# Side-chain substitutions in a minibinder against a Bacteroides deaminase-reductase domain

The site poses a problem of mixed chemistry: leucine, isoleucine and tyrosine side chains lie among acidic and basic residues, across helices and an adjoining loop. A binder must cover the nonpolar surface while accommodating the charges beside it. The target is a Bacteroides protein containing a bacterial bifunctional deaminase-reductase C-terminal domain, and the binder is a 69-residue minibinder that meets it with two helices.

Target sequence: MKIQIAAILSADGYLWEKAGGAPSAFHSGKYGTERLEEYTLPLSPYSSLIELLDERRQGRDVSYLAEATPETMELIRGLLLYRLADEIILYVLPHKQEKGICFAEPTALFGWELAEERPLKDGIRRKTYRRKG

Starting binder: MNEDDYTPEELELYNADSIYLRARYFVLKQKSENGTKEELEEAQSIFSDIRDTLYPMLDSYIERREAAQ

Predicted structure:
């Protein structure tokens, strides 16, 4: 079982918002997000941490993706707190937003390290973080 | 999940989880319906109280499972 978190961030570290809470452009398939969606099942804001803990203990062969949106941030907090997240993938846009939900640098969290950083087109950077051990 | 296989403690945990998820839905509904500042703050306060009940129960659940390995 694998759980990935993916987020689209402004250059100054805020969750990228489109038109005051419009659906994220994440589903537009920009910059590799399509590959994540192709091989994963989406987690919703209403996904149960308890059910995910049970599935992990049972060793189910399934991959989940939690897209970071204002609606999923409480789920994501729980995924991080209960060590359910295996990878964090950040798509950092070259634009400042100067407001909104701050998404903390994952290396500030215990046990996370930057595994890969790649420039993409249009000044976007993709950062992949993995849990140590 | 089959209820016949749950202990009373597990049933209590899943019931608390159900209440938590309903509280999360209510917060999101208030935001999507452009609730007033006061309505959003009340919904968030209720949600926080429910979360503070659930998470200690979840911690105990995890500890019990780790001790049983």

All structures and effects on binding are computed estimates, and none has been measured. Each design is built from and compared with the working design, the best so far. Substitutions are always in the binder, and target residues are identified as such.

## Design 1: L54→F

L54, in helix 2, only grazes target I50. Predicted engagement of the target intensifies with L54→F. The phenylalanine packs against target I50, probably because its larger ring spans a gap that leucine leaves open. Target L49 also exchanges contact with binder Y55 for binder L58. This becomes the working design.

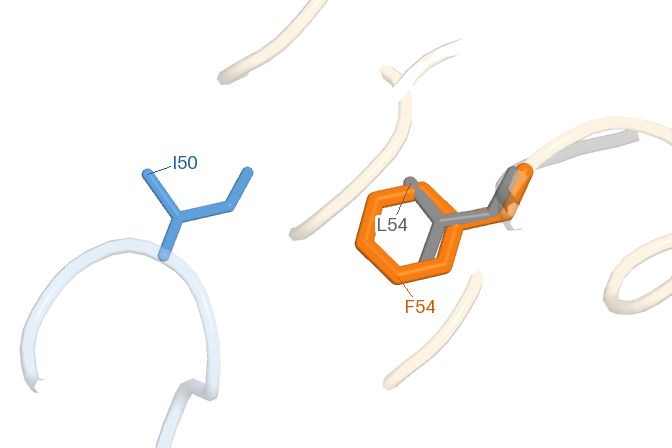
L54→F beside target I50, with the old side chain gray, the new one orange and target residues blue. Each close-up shows one of several predicted models, with close polar atoms joined by dashes; a bond that most other predictions lack is treated as absent in the text.

## Design 2: L13→V + Y20→E

In helix 1, L13 packs against target I50 and Y20 hydrogen-bonds to target E74. When both substitutions are introduced, predicted binding declines sharply, and no reliable complex emerges. Valine may fall short of target I50 and glutamate may repel target E74, but the effects cannot be separated. The pair is dropped.

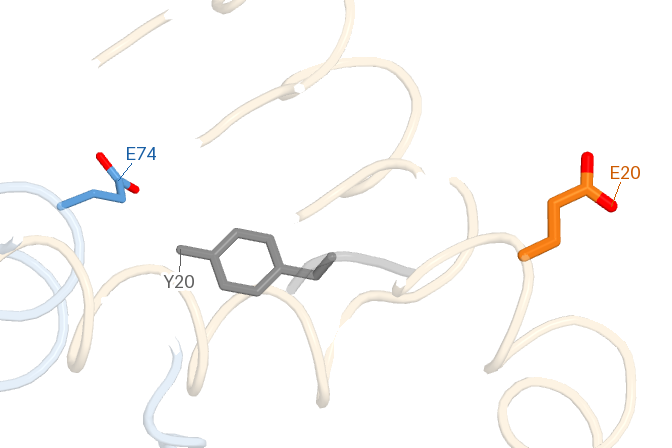
Y20→E near target E74, overlaid on the working design's pose.

## Design 3: L28→R + F47→M + Y55→M + R65→S

L28 contacts target Y46 and E71, F47 contacts target E74, Y55 contacts target L81 and Y82, and R65 lies against target R57. Together, these substitutions greatly worsen modelled binding and leave the binder's placement uncertain. With contacts altered across both helices, no single cause is identifiable. None is retained.

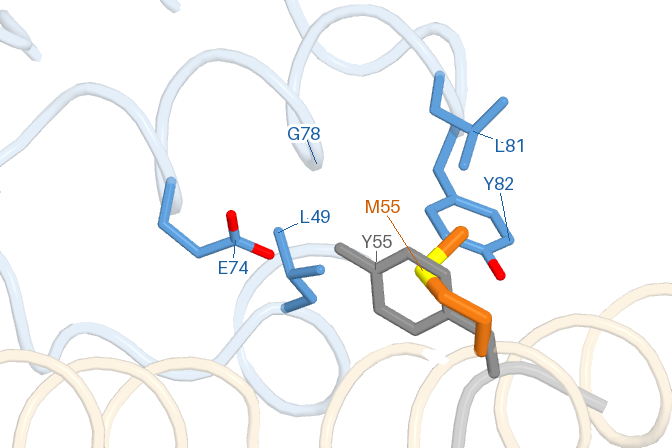
Y55→M with target L49, E74, G78, L81 and Y82, overlaid on the working design's pose.

## Design 4: Y14→W + L28→N

In helix 1, Y14 packs on target I50 and hydrogen-bonds to target D54, while L28 rests on target Y46 and E71. The double mutant shows enhanced predicted binding. W14 gives up the hydrogen bond but covers target I50 and E51, and N28 hydrogen-bonds to target Y46 and the backbone of target E71. The broader ring, the polar amide or both could be responsible. Both are carried forward.

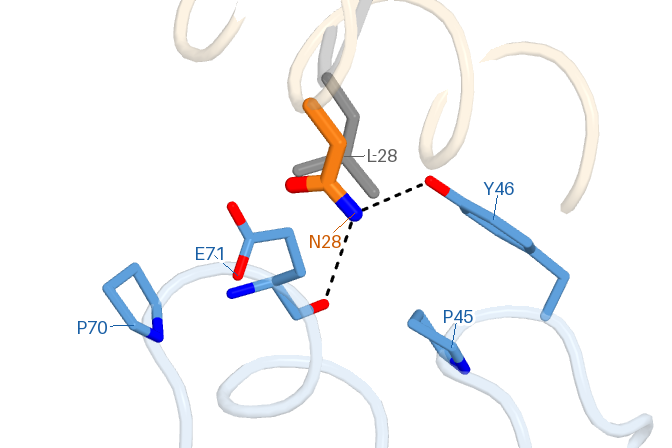
L28→N among target P45, Y46, P70 and E71.

## Design 5: D17→E

D17, in helix 1, hydrogen-bonds to target S48 and touches target I50. In the D17→E variant, the binder's predicted hold is stronger. E17 keeps these contacts and adds hydrogen bonds to the backbone of target L49 and I50, although binder F54 loses its packing on target I50. The extra methylene plausibly brings the carboxylate within reach of the amide groups exposed at the start of a target helix. E17 joins the working design.

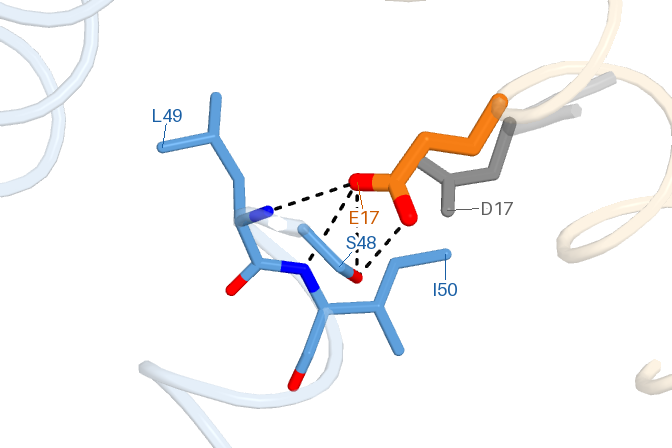
D17→E beside target S48, L49 and I50.

## Design 6: Y61→E

Y61, in helix 2, hydrogen-bonds to target D54. With Y61→E, binding is expected to decrease greatly. E61 makes no lasting target contact, and several helix 1 contacts with target Y46 disappear. Replacing a hydrogen-bond donor with a negative charge near an aspartate is a likely cause. Y61 stays.

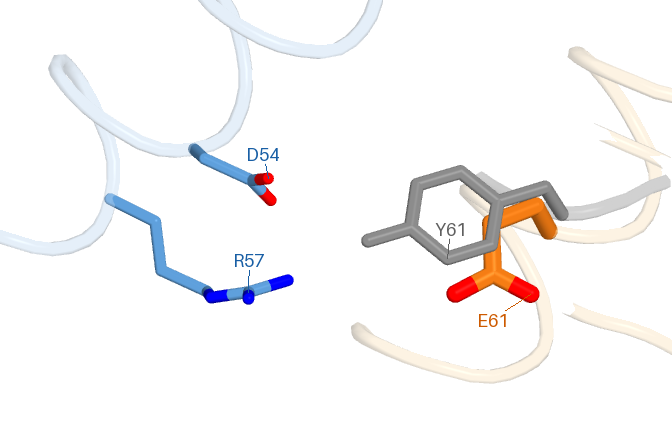
Y61→E near target D54 and R57.

## Design 7: Y25→W + Y55→S

Y25 packs on target Y46, while Y55 packs on target L81 and Y82 and bonds to the latter through the backbone. Predicted engagement persists essentially unchanged. W25 still meets target Y46, but S55 only brushes target R77 and Y82, and binder D59 loses its hydrogen bond to target Y82. The ring at 55 may be dispensable, or gains elsewhere may offset its loss. Neither substitution is adopted.

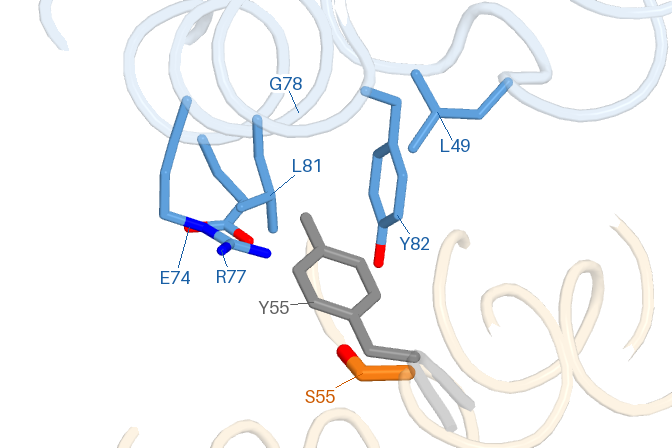
Y55→S with target L49, E74, R77, G78, L81 and Y82.

## Design 8: L13→R

L13 rests against target I50. When L13→R is introduced, computed binding declines steeply, with no dependable docked arrangement. A charged guanidinium is presumably a poor partner for this nonpolar side chain. Leucine is retained.

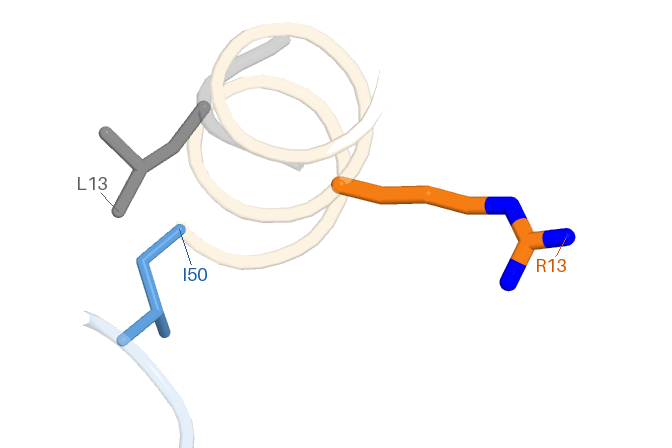
L13→R near target I50, overlaid on the working design's pose.

## Design 9: A16→L

A16, in helix 1, has no persistent contact with the target. Modelled binding holds at about the same level after A16→L. Leucine makes no stable contact either, suggesting that added bulk here lies outside the interface. The working design is unchanged.

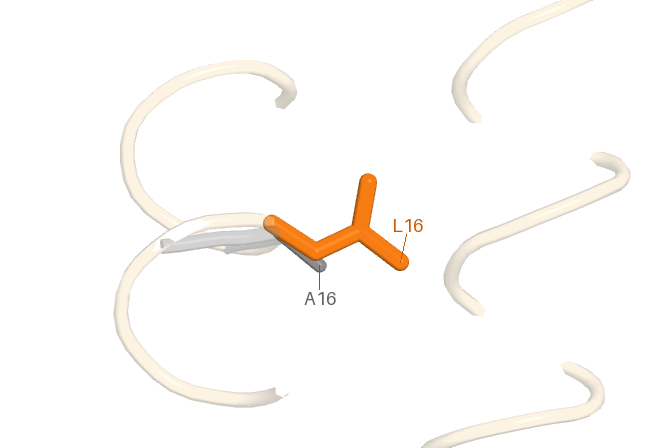
A16→L, with no target residue close enough to be drawn.

## Design 10: W14→L + E17→D + L21→A + N28→L

W14 and E17 engage the region around target I50, while L21 and N28 contact target Y46. The quadruple mutant shows severely diminished predicted binding and no trustworthy pose. D17 and L28 were both compatible with docking in earlier designs, so the smaller side chains at 14 and 21, or the accumulated losses, may be responsible. The set is discarded.

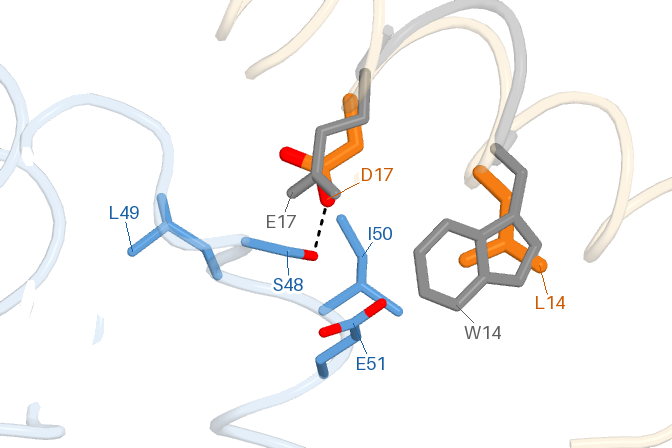
E17→D and W14→L with target S48, L49, I50 and E51.

## Design 11: E17→S

E17 hydrogen-bonds to target S48 and the backbone of target L49 and I50. In the E17→S variant, the predicted hold is far weaker, and the complex cannot be placed with confidence. Serine can form hydrogen bonds, but probably lacks the reach and charge needed here. Glutamate remains.

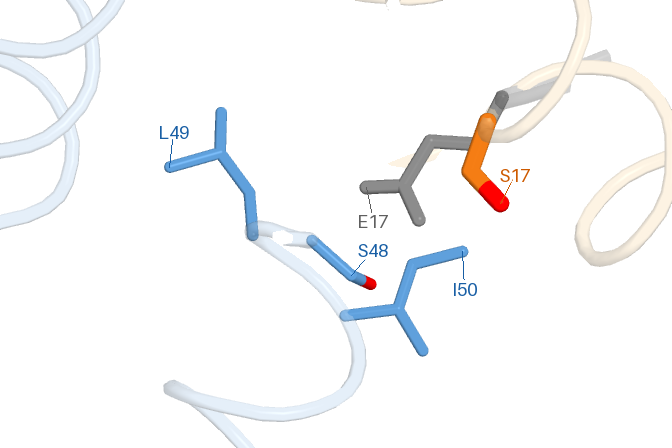
E17→S with target S48, L49 and I50, overlaid on the working design's pose.

## Design 12: D59→K

D59, in helix 2, packs against target Y82 and hydrogen-bonds to it. With D59→K, binding is expected to fall markedly. K59 makes only glancing contact with the tyrosine. Lysine cannot accept a hydrogen bond from its hydroxyl, but design 7 loses the D59 bond without a net penalty, so the charge reversal or longer side chain may also matter. D59 is kept.

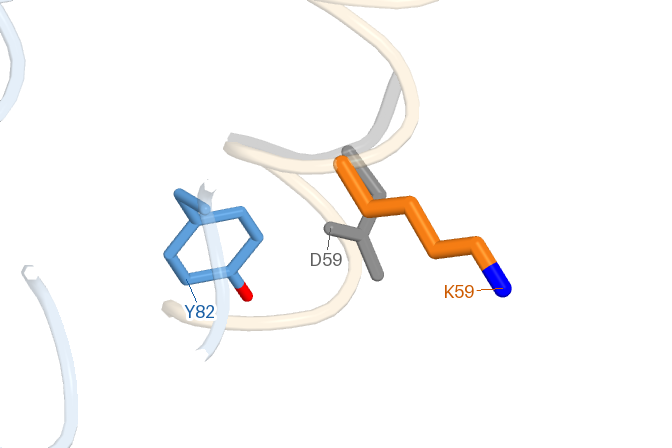
D59→K beside target Y82.

## Design 13: R51→Q

R51, in helix 2, forms a salt bridge with target E74 but sits near the like charge of target R77. Predicted engagement remains about level with R51→Q. Q51 has no sustained target contact, and helix 1 trades contacts at target Y46 for others at target S47, S48 and L49. The lost attraction and relieved repulsion may roughly cancel. The substitution is not adopted.

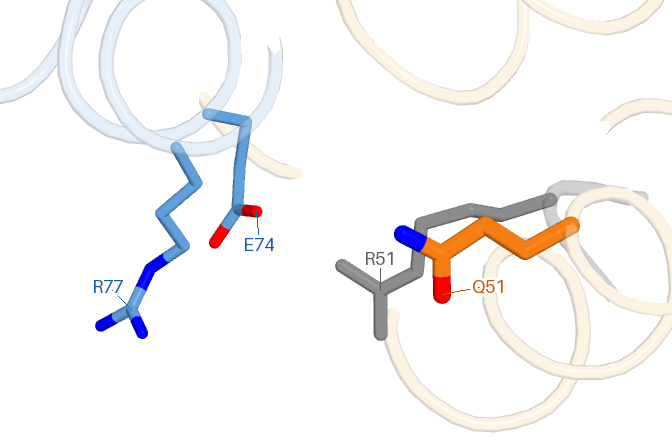
R51→Q near target E74 and R77.

## Design 14: E17→A

E17 packs on target S48 and I50 in addition to making its hydrogen bonds. When E17→A is introduced, predicted binding drops heavily, and no well-defined complex results. A methyl group supplies none of those bonds, which supports the inference from serine that this position needs a carboxylate. E17 again stays.

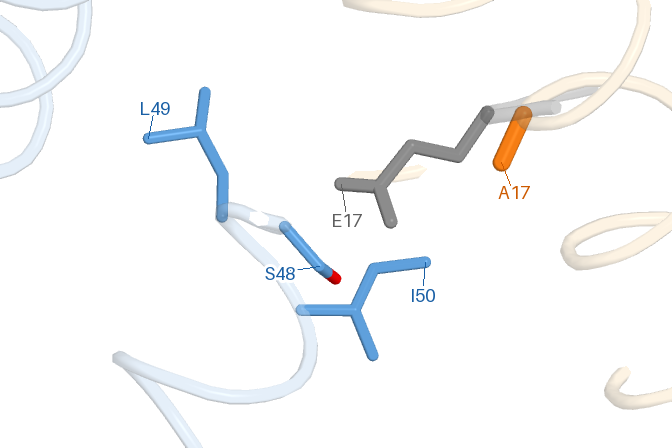
E17→A with target S48, L49 and I50, overlaid on the working design's pose.

## Design 15: R24→V

R24, in helix 1, hydrogen-bonds to the backbone of target P45 and packs on target Y46 and E74. Modelled binding improves with R24→V. Valine keeps both packing contacts without the hydrogen bond. It may fill the space with less cost in flexibility and desolvation than arginine, though the contacts alone do not explain the gain. V24 is carried forward.

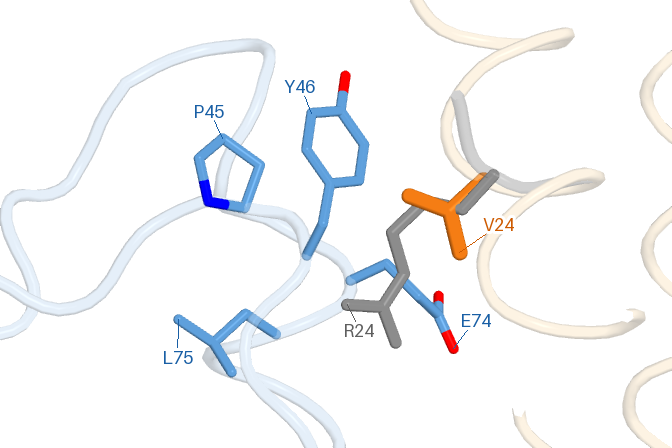
R24→V among target P45, Y46, E74 and L75.

## Design 16: Q30→T + F47→L + I50→A + T53→E

Of these four binder residues, only F47 consistently touches the target, at E74. The mutant shows enhanced predicted binding. L47 maintains that contact, the other three remain off the interface, and binder F54 regains its packing on target I50. A subtle adjustment of the binder's helices is possible, but no single substitution can be credited. All four enter the working design.

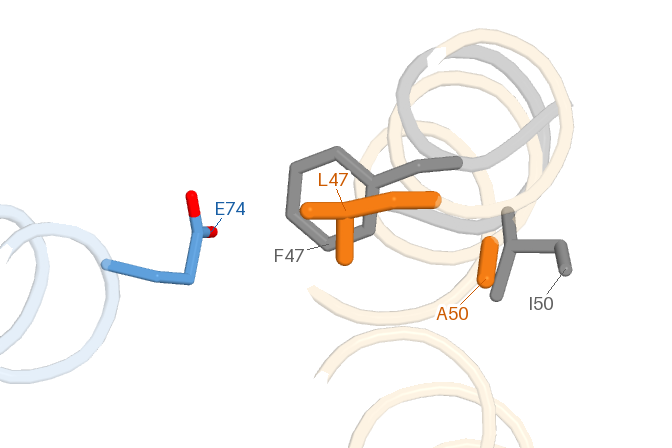
Binder F47→L and I50→A near target E74.

## Design 17: Y55→L

Y55 packs on target L81 and Y82, with a backbone hydrogen bond to the latter. In the Y55→L variant, the predicted hold is about the same. L55 loses target L81 but preserves both interactions with target Y82. As in design 7, an aromatic ring appears unnecessary here. The working design keeps Y55.

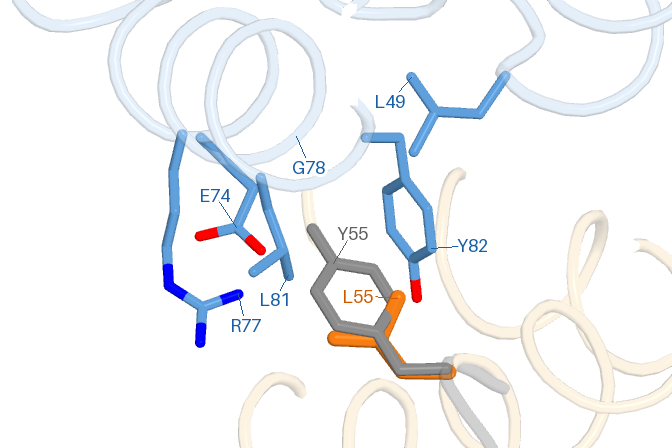
Y55→L with target L49, E74, R77, G78, L81 and Y82.

## Design 18: Y20→H + V24→A + R51→K + L58→I

Y20, V24 and R51 all contact target E74, with V24 also touching target Y46, while L58 packs on target L49, L53 and Y82. With these substitutions, binding is expected to decrease. K51 preserves the salt bridge, but H20 only skims target E74, A24 keeps only target Y46, and I58 keeps only target Y82. These combined losses probably account for the decline, and the set is dropped.

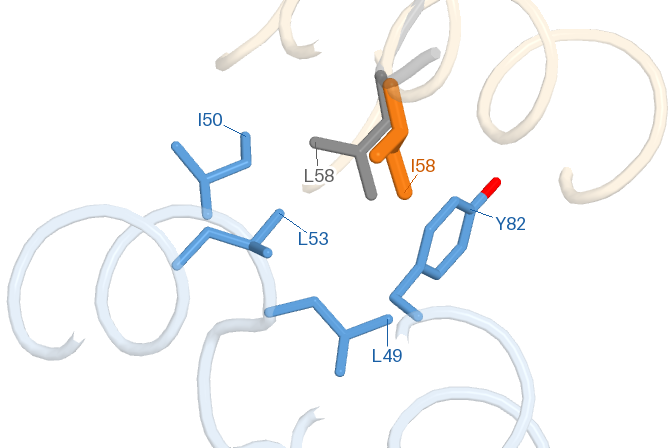
L58→I among target L49, I50, L53 and Y82.

## What the target wants from a binder

Design 16 is the best overall, with a confidently modelled interface and far better predicted binding than the starting binder. It carries Y14→W, D17→E, R24→V, L28→N, Q30→T, F47→L, I50→A, T53→E and L54→F.

Final binder: MNEDDYTPEELELWNAESIYLRAVYFVNKTKSENGTKEELEEAQSILSDARDEFYPMLDSYIERREAAQ

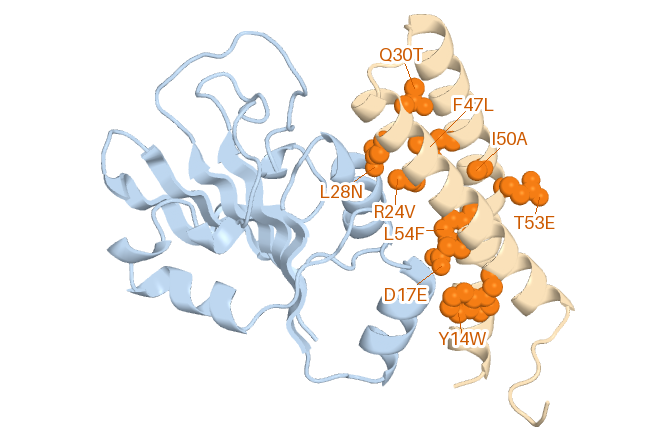
The final complex, with the target pale blue, the binder pale orange and side chains that differ from the start as orange spheres.

The predictions favor a carboxylate at binder position 17, preferably glutamate, that reaches target S48 and the backbone of target L49 and I50. They also favor nonpolar cover over target I50 from L13 and F54, and compact valine over arginine at 24, against target Y46 and E74. W14 and N28 are supported as a pair.

Along helix 2, the preferred arrangement has Y61 hydrogen-bonding to target D54 and D59 to target Y82. L58 and I62 pack on target L53 and Y82, though neither is tested alone. Positions 16, 51 and 55 appear tolerant of the single substitutions tried.

The predictions disfavor serine or alanine at 17, arginine at 13, lysine at 59 and glutamate at 61, as well as shrinking several interface side chains at once.